# Reading the interface of a minibinder for YbeY

The target was the endoribonuclease YbeY from a Eubacteriaceae bacterium, and the starting design was a helical minibinder of 68 residues. All structures and binding effects here are predictions, not measurements, and may be mistaken.

Target sequence: MMKIQINIHNQTKLDVPKEYEKLFQQCAETVFADSEECYEIGLNIVEEEEIQRLNRDYRKVDKVTDVLSFFLNDEDMAEQDGYIYLGDVILCAKQAQRQAKDYGHSLQREMMYLFVHALLHLKGYDHMQEAEKAQMRKEEEKVMKSIGLERI

Starting binder: MKKPFNFFELYLKLREKAEERGLDVREFMSGQRSKMREVYKRYRKLAREDPDEFYEFAAEEIIEEHLQ

This is the structural model for those sequences.
């Protein structure tokens, strides 16, 4: 039984290789390594149209975005009788592909970075002053290094 | 094997049922995040044991409460 359970739902035609699933798991285990709780996290890989609908419905921004966290701002946690359902990460595969191309990164690196970014928001890195943003970037790079995907 | 529970799947089911009922889907969906979480808390055992049955049941409950 894993400390972090990732419920992956792929709504796209993009294949998600088993290597990606392992990396998603490693990212989450690294982000929450200092927690004594067991968490469930939804990971949903979606098309542009769907993430645009979510962005519009819940953030009032009718635009495609790269990643959303569905429960980032909730104060309540699920019951603590086992796994705590922390929230969902919604990741737009096509937007990640575009960003990877534009920045000269692999798709794998871009998707893991966006996932780690969303996980840190679920963990509570939100509403940030400048010093806290710098700390979040350090945590992001630490996780990316741990999975062999740091910047060269 | 059945996929584990995921809130995004509940969202998709709820949108589908709202369309079937002729609701203004854009307006309706914008208000349902809190209710989806409440229904999960209330029926957490079903959501974990039979997610597909939970999605049908929960989406219907949310819409019926909205229409009352």
């Amino acid at each position: 039984m894993m400390k972090i359970q990732i419920n992956i739902h792929n709504q796209t035609k993009l294949d998600v290789p088993k290597e990606y699933e392992k990396l998603f798991q490693q990212c989450a285990e690294t982000v929450f390594a200092d927690s004594e709780e067991c968490y469930e996290i939804g990971l949903n890989i979606v098309e542009e149209e769907e993430i645009q609908r979510l962005n519009r419905d819940y953030r009032k921004v009718d635009k495609v975005t790269d990643v959303l966290s569905f429960f980032l701002n909730d104060e309540d946690m699920a019951e603590q009788d086992g796994y705590i359902y922390l929230g969902d990460v919604i990741l737009c595969a096509k937007q990640a592909q575009r960003q990877a191309k534009d920045y000269g990164h692999s798709l794998q690196r871009e998707m893991m970075y966006l996932f780690v970014h969303a996980l840190l928001h679920l963990k509570g890195y939100d509403h940030m002053q400048e010093a806290e943003k710098a700390q979040m970037r350090k945590e992001e790079e630490k996780v990316m290094k741990s999975i062999g995907l740091e910047r060269i | 094997m059945k996929k584990p529970f995921n809130f995004f799947e509940l969202y998709l089911k709820l949108r589908e049922k709202a369309e079937e009922r002729g609701l203004d889907v854009r307006e309706f969906m914008s208000g349902q995040r809190s209710k989806m979480r409440e229904v999960y808390k209330r029926y957490r055992k079903l959501a974990r044991e039979d997610p597909d049955e939970f999605y049908e049941f929960a989406a219907e409950e949310i819409i019926e409460e909205h229409l009352q």

The binder's N-terminal loop ran alongside the target strand carrying Asn7 and His9. Its first helix placed Phe7, Phe8 and Tyr11 between the target's sheet and the helix bearing Glu50 to Tyr58. Its second helix stretched from target Arg56 to target Glu40. Each variant was made from the reference, the best design up to that point, and all mutations are in the binder.

## 1. F8E and L12N

Phe8 packed against target residues including Val46, Leu54 and Ile90, while Leu12 only grazed target Gln11 and Glu50. Replacing both was predicted to destabilize the complex greatly. No reliable pose emerged, plausibly because a carboxylate is costly to bury among nonpolar side chains.

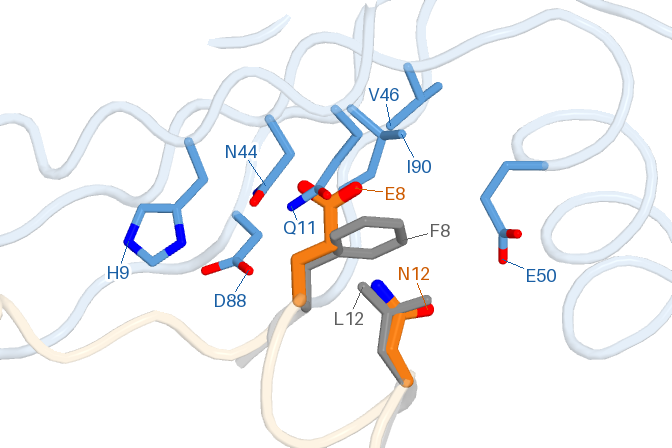
F8E and L12N, laid onto the earlier pose near target Gln11, Val46, Glu50 and Ile90, with old side chains gray, new ones orange and target residues blue. Here and below, any dashes link polar atoms that lie close in one sampled model; a bond that most other predictions lack is treated as absent in the text.

## 2. F5Y and F8P

Phe5 lay against target Tyr85, and Phe8 made a backbone hydrogen bond to target Asp88. This variant was a far poorer predicted binder and had no dependable placement. Proline lacks an amide hydrogen, so it may have removed that bond along with the ring's packing.

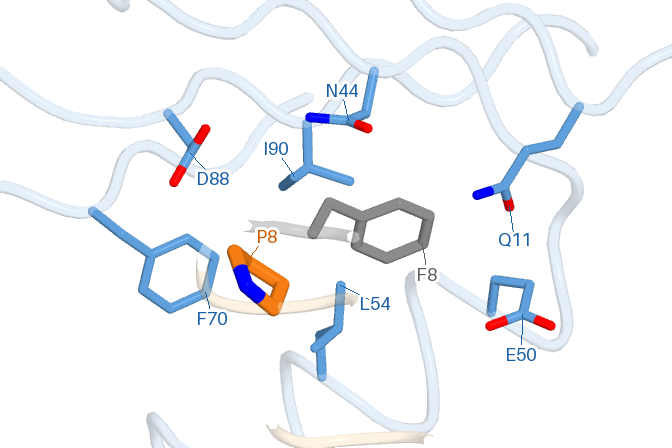
P8 from the mutation F8P, near target Leu54, Asp88 and Ile90.

## 3. F7M and R26E

Phe7 rested on target Phe70 and Tyr85, and Arg26 faced the like charge of target Arg56. The pair was predicted to be neutral. Met7 packed on target Leu72 and Tyr85. Glu26 formed a salt bridge with target Arg56 but also neared target Asp57, so attraction and repulsion may have offset each other.

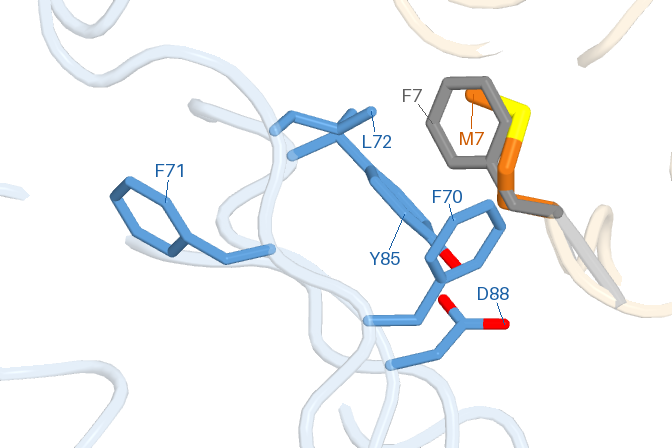
F7M beside target Phe70, Leu72 and Tyr85.

## 4. Y11V and R15D

Tyr11 contacted target Leu54 and Tyr58 and hydrogen-bonded to target Asp57; Arg15 paired with target Glu50. The modelled interaction got weaker, with no trustworthy pose. Valine probably fell short of the target helix, and aspartate may have repelled Glu50.

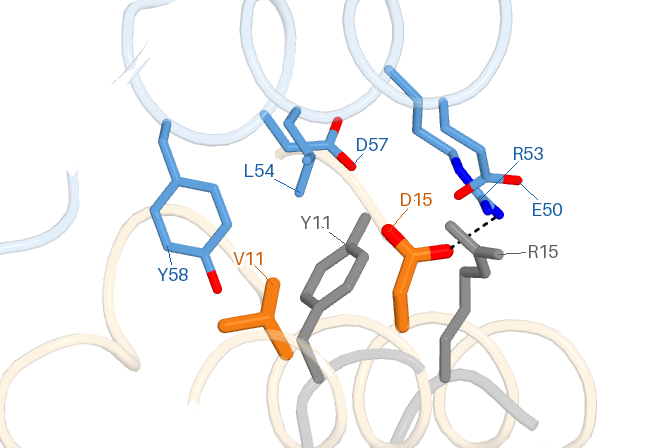
Y11V and R15D facing target Glu50, Leu54, Asp57 and Tyr58.

## 5. F7Y and S30Q

Besides its packing, Phe7 made backbone hydrogen bonds to target Tyr85 and Asp88. Ser30 touched target Asp57. Predicted binding was essentially unchanged. Tyr7 kept those bonds, and Gln30 reached the backbone of target Arg56, but binder residues 5 and 9 lost hydrogen bonds, perhaps cancelling any gain.

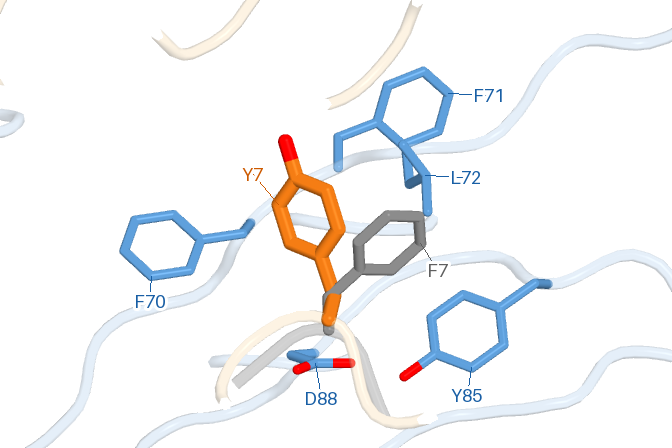
F7Y among target Phe70, Leu72, Tyr85 and Asp88.

## 6. F8H and R37Y

Phe8 filled the pocket by target Leu54 and Ile90, whereas Arg37 scarcely met target Phe71. These mutations were predicted to be neutral together. His8 stayed against target Leu54 and hydrogen-bonded to target Glu50, while Tyr37 packed on target Leu72. Those additions may have compensated for a less hydrophobic ring.

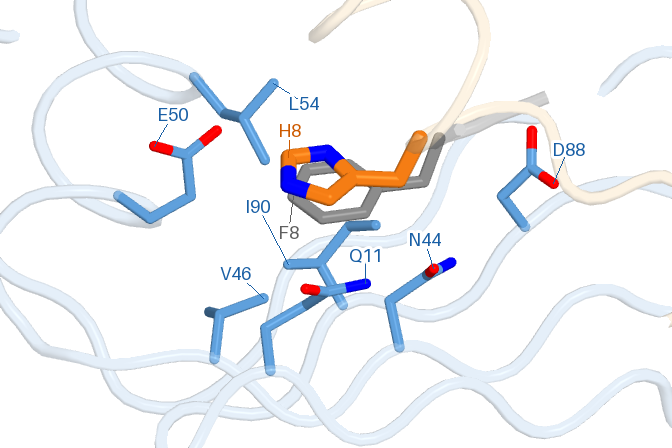
F8H near target Asn44, Glu50 and Leu54.

## 7. F8N and Y55H

The pocket residue Phe8 was changed alongside Tyr55, which only brushed target His9. The variant was predicted to be strongly deleterious and could not be placed with confidence. Small, polar asparagine was the likelier cause, since it would leave the pocket poorly filled.

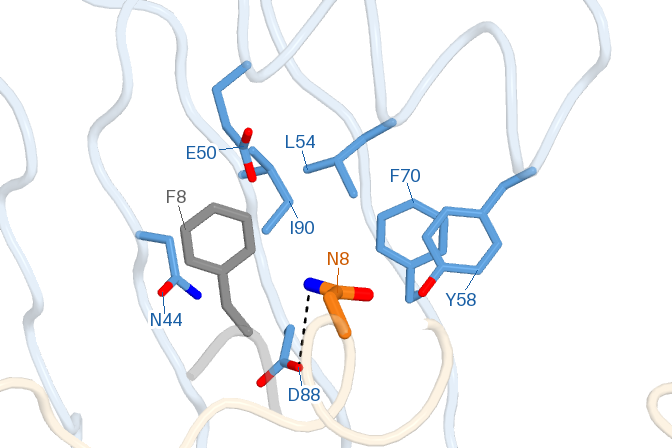
F8N near target Asn44, Leu54 and Ile90.

## 8. F7P and R26F

Phe7 tied the binder's backbone to target Tyr85 and Asp88, and Arg26 lay against target Arg56. The modelled interaction became much weaker, leaving the pose uncertain. Proline may have disrupted the backbone bonding at the start of the helix, though Phe26 could have contributed.

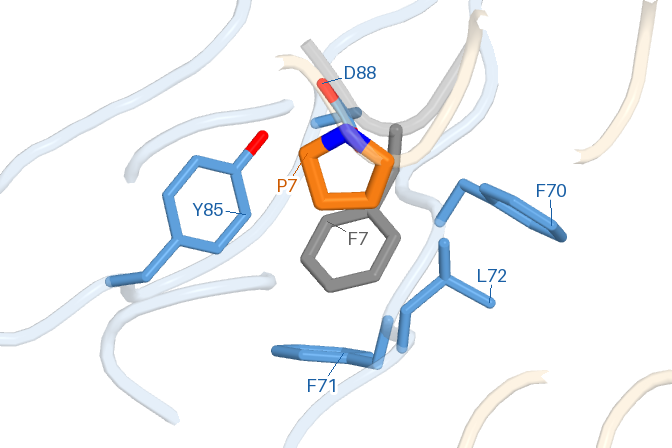
F7P near target Phe70, Tyr85 and Asp88.

## 9. E9R and L12Q

Glu9 hydrogen-bonded to target His9 and Gln11, while Leu12 made only glancing contact nearby. The combination was predicted to stabilize the complex and became the reference. Arg9 merely packed on target His9, but Gln12 hydrogen-bonded to target Gln11 and Glu50. An amide probably suited this polar rim better than leucine, although neither mutation was tested alone.

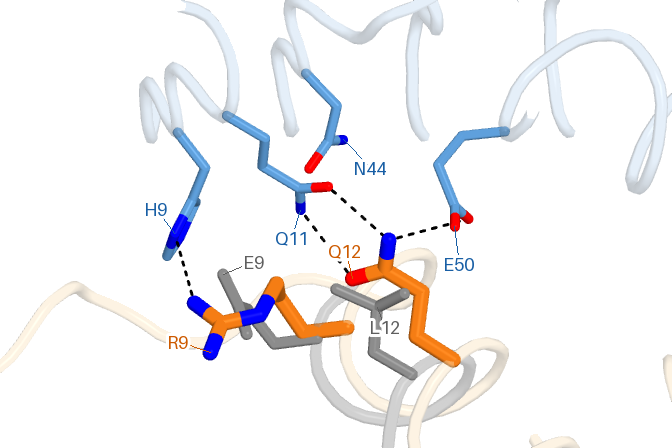
E9R and L12Q beside target His9, Gln11 and Glu50.

## 10. F7S and Y11L

In the new reference, Phe7 packed on target Leu72 and Tyr85, and Tyr11 still bonded to target Asp57. This variant was a poorer predicted binder. Ser7 added a hydrogen bond to target Asp88, but Leu11 lost hold of target Asp57. That loss, or the smaller nonpolar surface, could explain the decline.

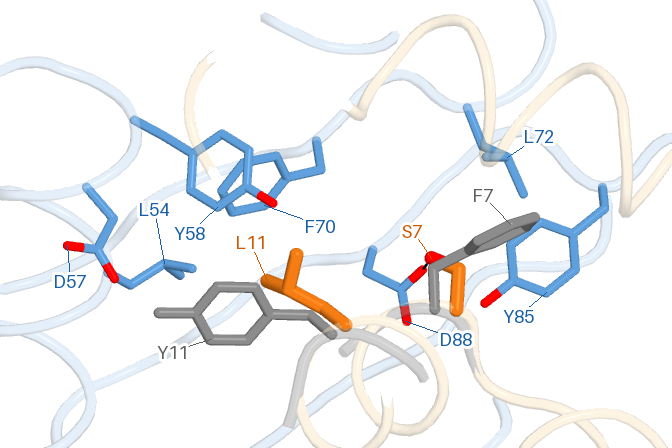
F7S and Y11L with target Leu54, Asp57, Tyr85 and Asp88.

## 11. R26E and R33F

Arg26 still faced target Arg56, and Arg33 lay on target Tyr58 and Phe70. The modelled interaction got much stronger, and both mutations were carried forward. Glu26 made a salt bridge with target Arg56, while Phe33 packed across target Leu54, Asp57, Tyr58 and Phe70. Since R26E had appeared in a neutral pair earlier, the ring's fit in this aromatic patch was the likelier source of the gain.

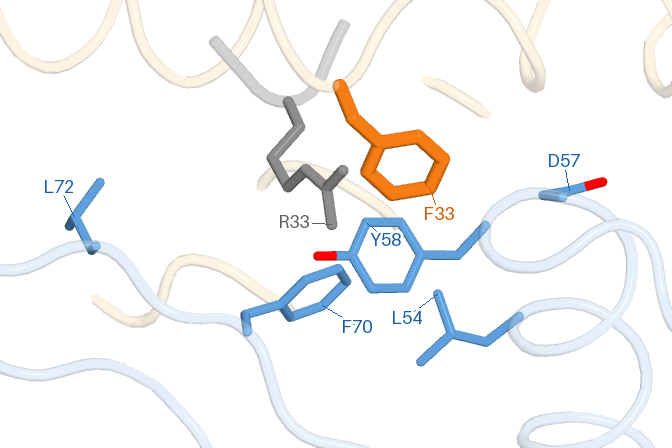
R33F against target Leu54, Asp57, Tyr58 and Phe70.

## 12. Q12E and F33Y

Gln12 bridged target Gln11 and Glu50, and Phe33 covered the patch around target Tyr58. The two substitutions were predicted to be highly deleterious. Glu12 lost the bond to target Glu50, as might be expected between two acids. Tyr33 bonded to the backbone of target Phe71 but left target Leu54 and Asp57, suggesting that its hydroxyl displaced the ring.

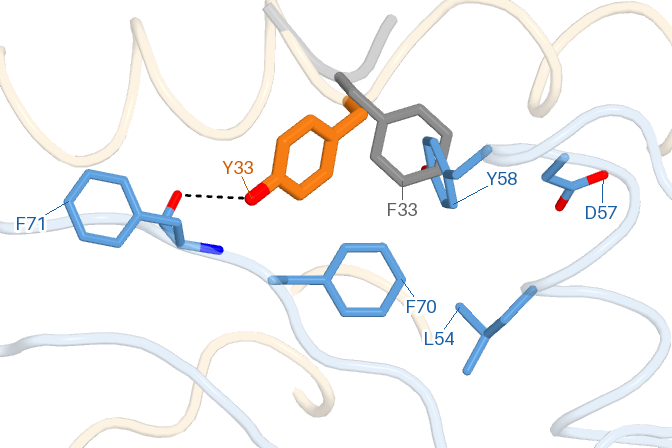
F33Y near target Tyr58, Phe70 and Phe71.

## 13. F8Y and R15K

Phe8 occupied its pocket, and Arg15 now paired with target Asp57. The result was a much poorer predicted binder. Tyr8 and Lys15 both engaged target Glu50, which binder Gln12 no longer contacted. They may have crowded out a useful interaction.

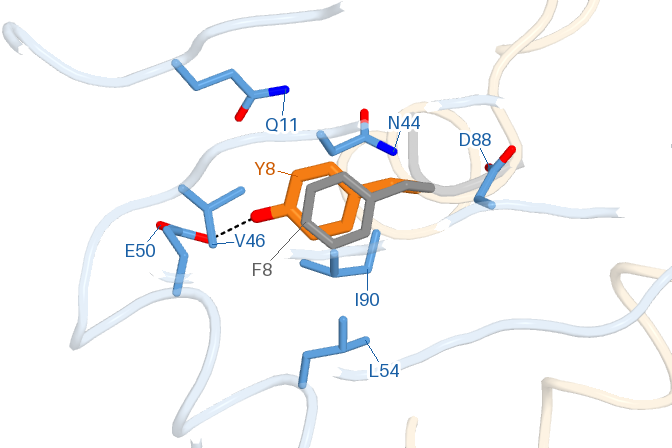
F8Y near target Glu50, Leu54 and Ile90.

## 14. F7V and E26W

Phe7 touched target Phe70, and Glu26 paired with target Arg56. This variant was predicted to destabilize the complex. Val7 kept the backbone bonds and packed broadly, while Trp26 lay on target Arg56 without a salt bridge. The missing charge pair may have mattered, as may valine's weaker preference for helices.

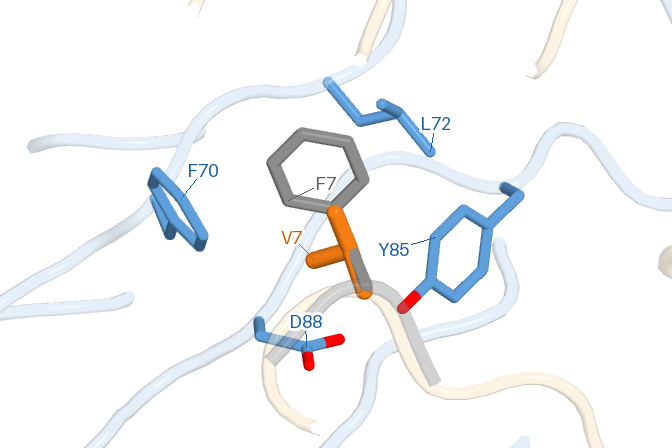
F7V among target Phe70, Leu72, Tyr85 and Asp88.

## 15. Y11M, R15E, E26D and F33W

Tyr11, Arg15 and Phe33 all contacted target Asp57, and Glu26 engaged target Arg56. The modelled interaction weakened sharply. Met11 touched only target Tyr58, and Trp33 only target Phe70. Glu15 and Asp26 formed salt bridges with target arginines but both approached target Asp57. Lost packing and repulsion may have shared the blame.

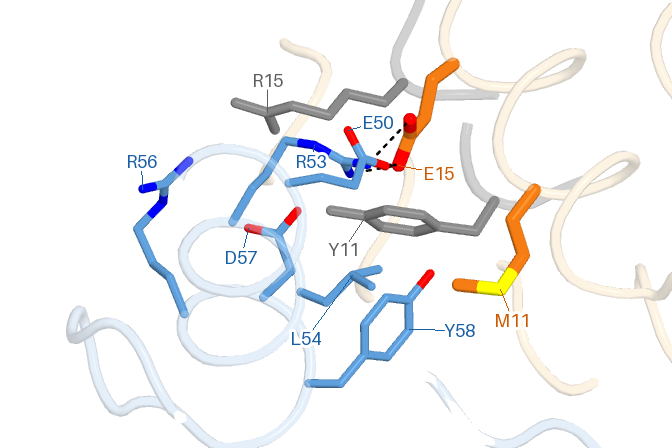
R15E and Y11M along target Glu50, Arg53, Asp57 and Tyr58.

## 16. F7M, F8I, V25S and E27K

Phe7 rested on target Phe70 and Phe8 filled the adjacent pocket; Val25 and Glu27 had no lasting target contact. The set was predicted to be beneficial and became the reference. Met7 moved to target Leu72, Ile8 packed on target Asn44, Leu54 and Ile90, and binder Arg15 regained target Glu50. Ser25 and Lys27 also stayed clear of the target. The pocket apparently did not require a ring, but the contacts do not readily explain the gain.

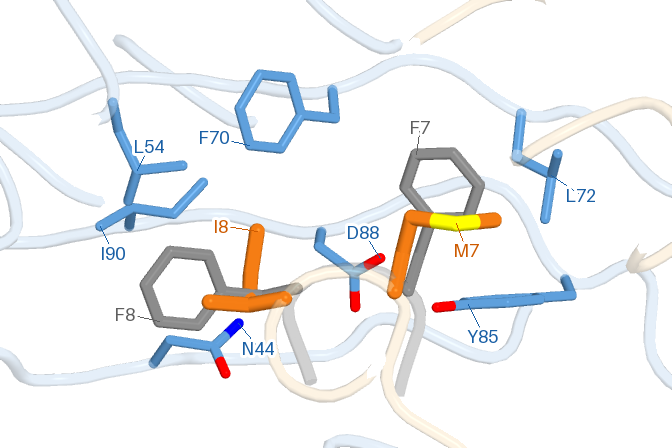
F8I and F7M with target Asn44, Leu54, Leu72 and Ile90.

## 17. N6R and R37M

Asn6 hydrogen-bonded to target His9 and Asn44, and Arg37 now bonded to target Tyr58 and the backbone of target Phe71. These changes were predicted to be deleterious. Arg6 preserved the asparagine's contacts, whereas Met37 kept only its packing on target Leu72, so the lost bonds at position 37 were a plausible cause.

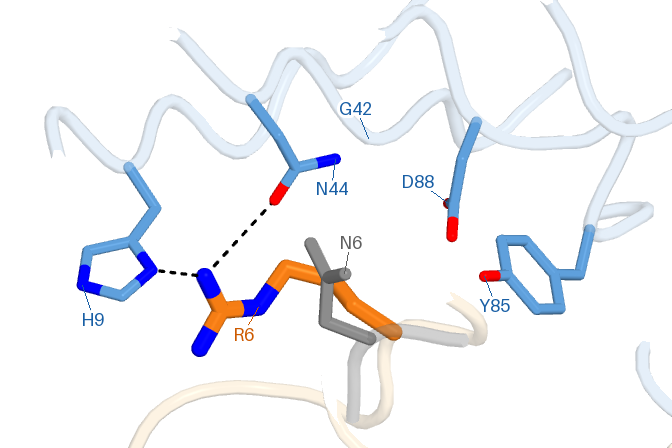
N6R beside target His9 and Asn44.

## What the predictions favor

The best design was variant 16, a far better predicted binder than the start, with a confidently modelled interface. It carried F7M, F8I, E9R, L12Q, V25S, R26E, E27K and R33F.

Final binder: MKKPFNMIRLYQKLREKAEERGLDSEKFMSGQFSKMREVYKRYRKLAREDPDEFYEFAAEEIIEEHLQ

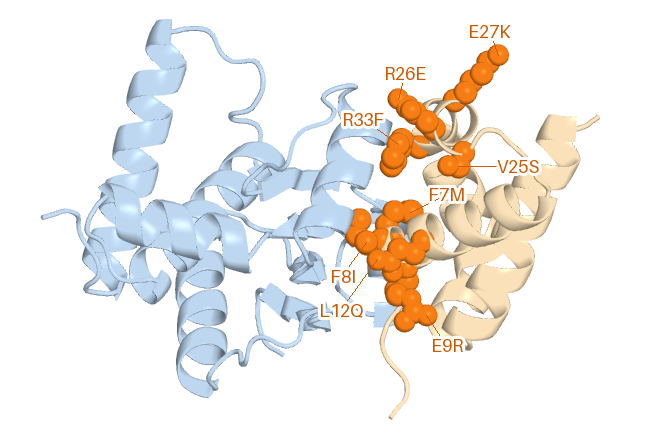
The final complex, with the target pale blue, the binder pale orange and side chains that differ from the start shown as orange spheres.

Because mutations always came in groups, preferences at single positions remain inferences. The predictions favor a hydrophobic center: isoleucine or phenylalanine at binder position 8 against target Leu54 and Ile90, methionine or an aromatic residue at 7, and phenylalanine at 33 on target Tyr58 and Phe70. Binder Tyr11 links this center to target Asp57.

Around the edge, they favor matched polar groups on the binder: Gln12 for target Gln11 and Glu50, Arg15 near target Glu50, Glu26 near target Arg56, and Arg37 for target Tyr58 and Phe71.

They disfavor proline at binder positions 7 and 8, glutamate, asparagine or tyrosine at 8, small residues at 7, losing the tyrosine at 11, acids at 12 or 15, and rings larger than phenylalanine's at 33.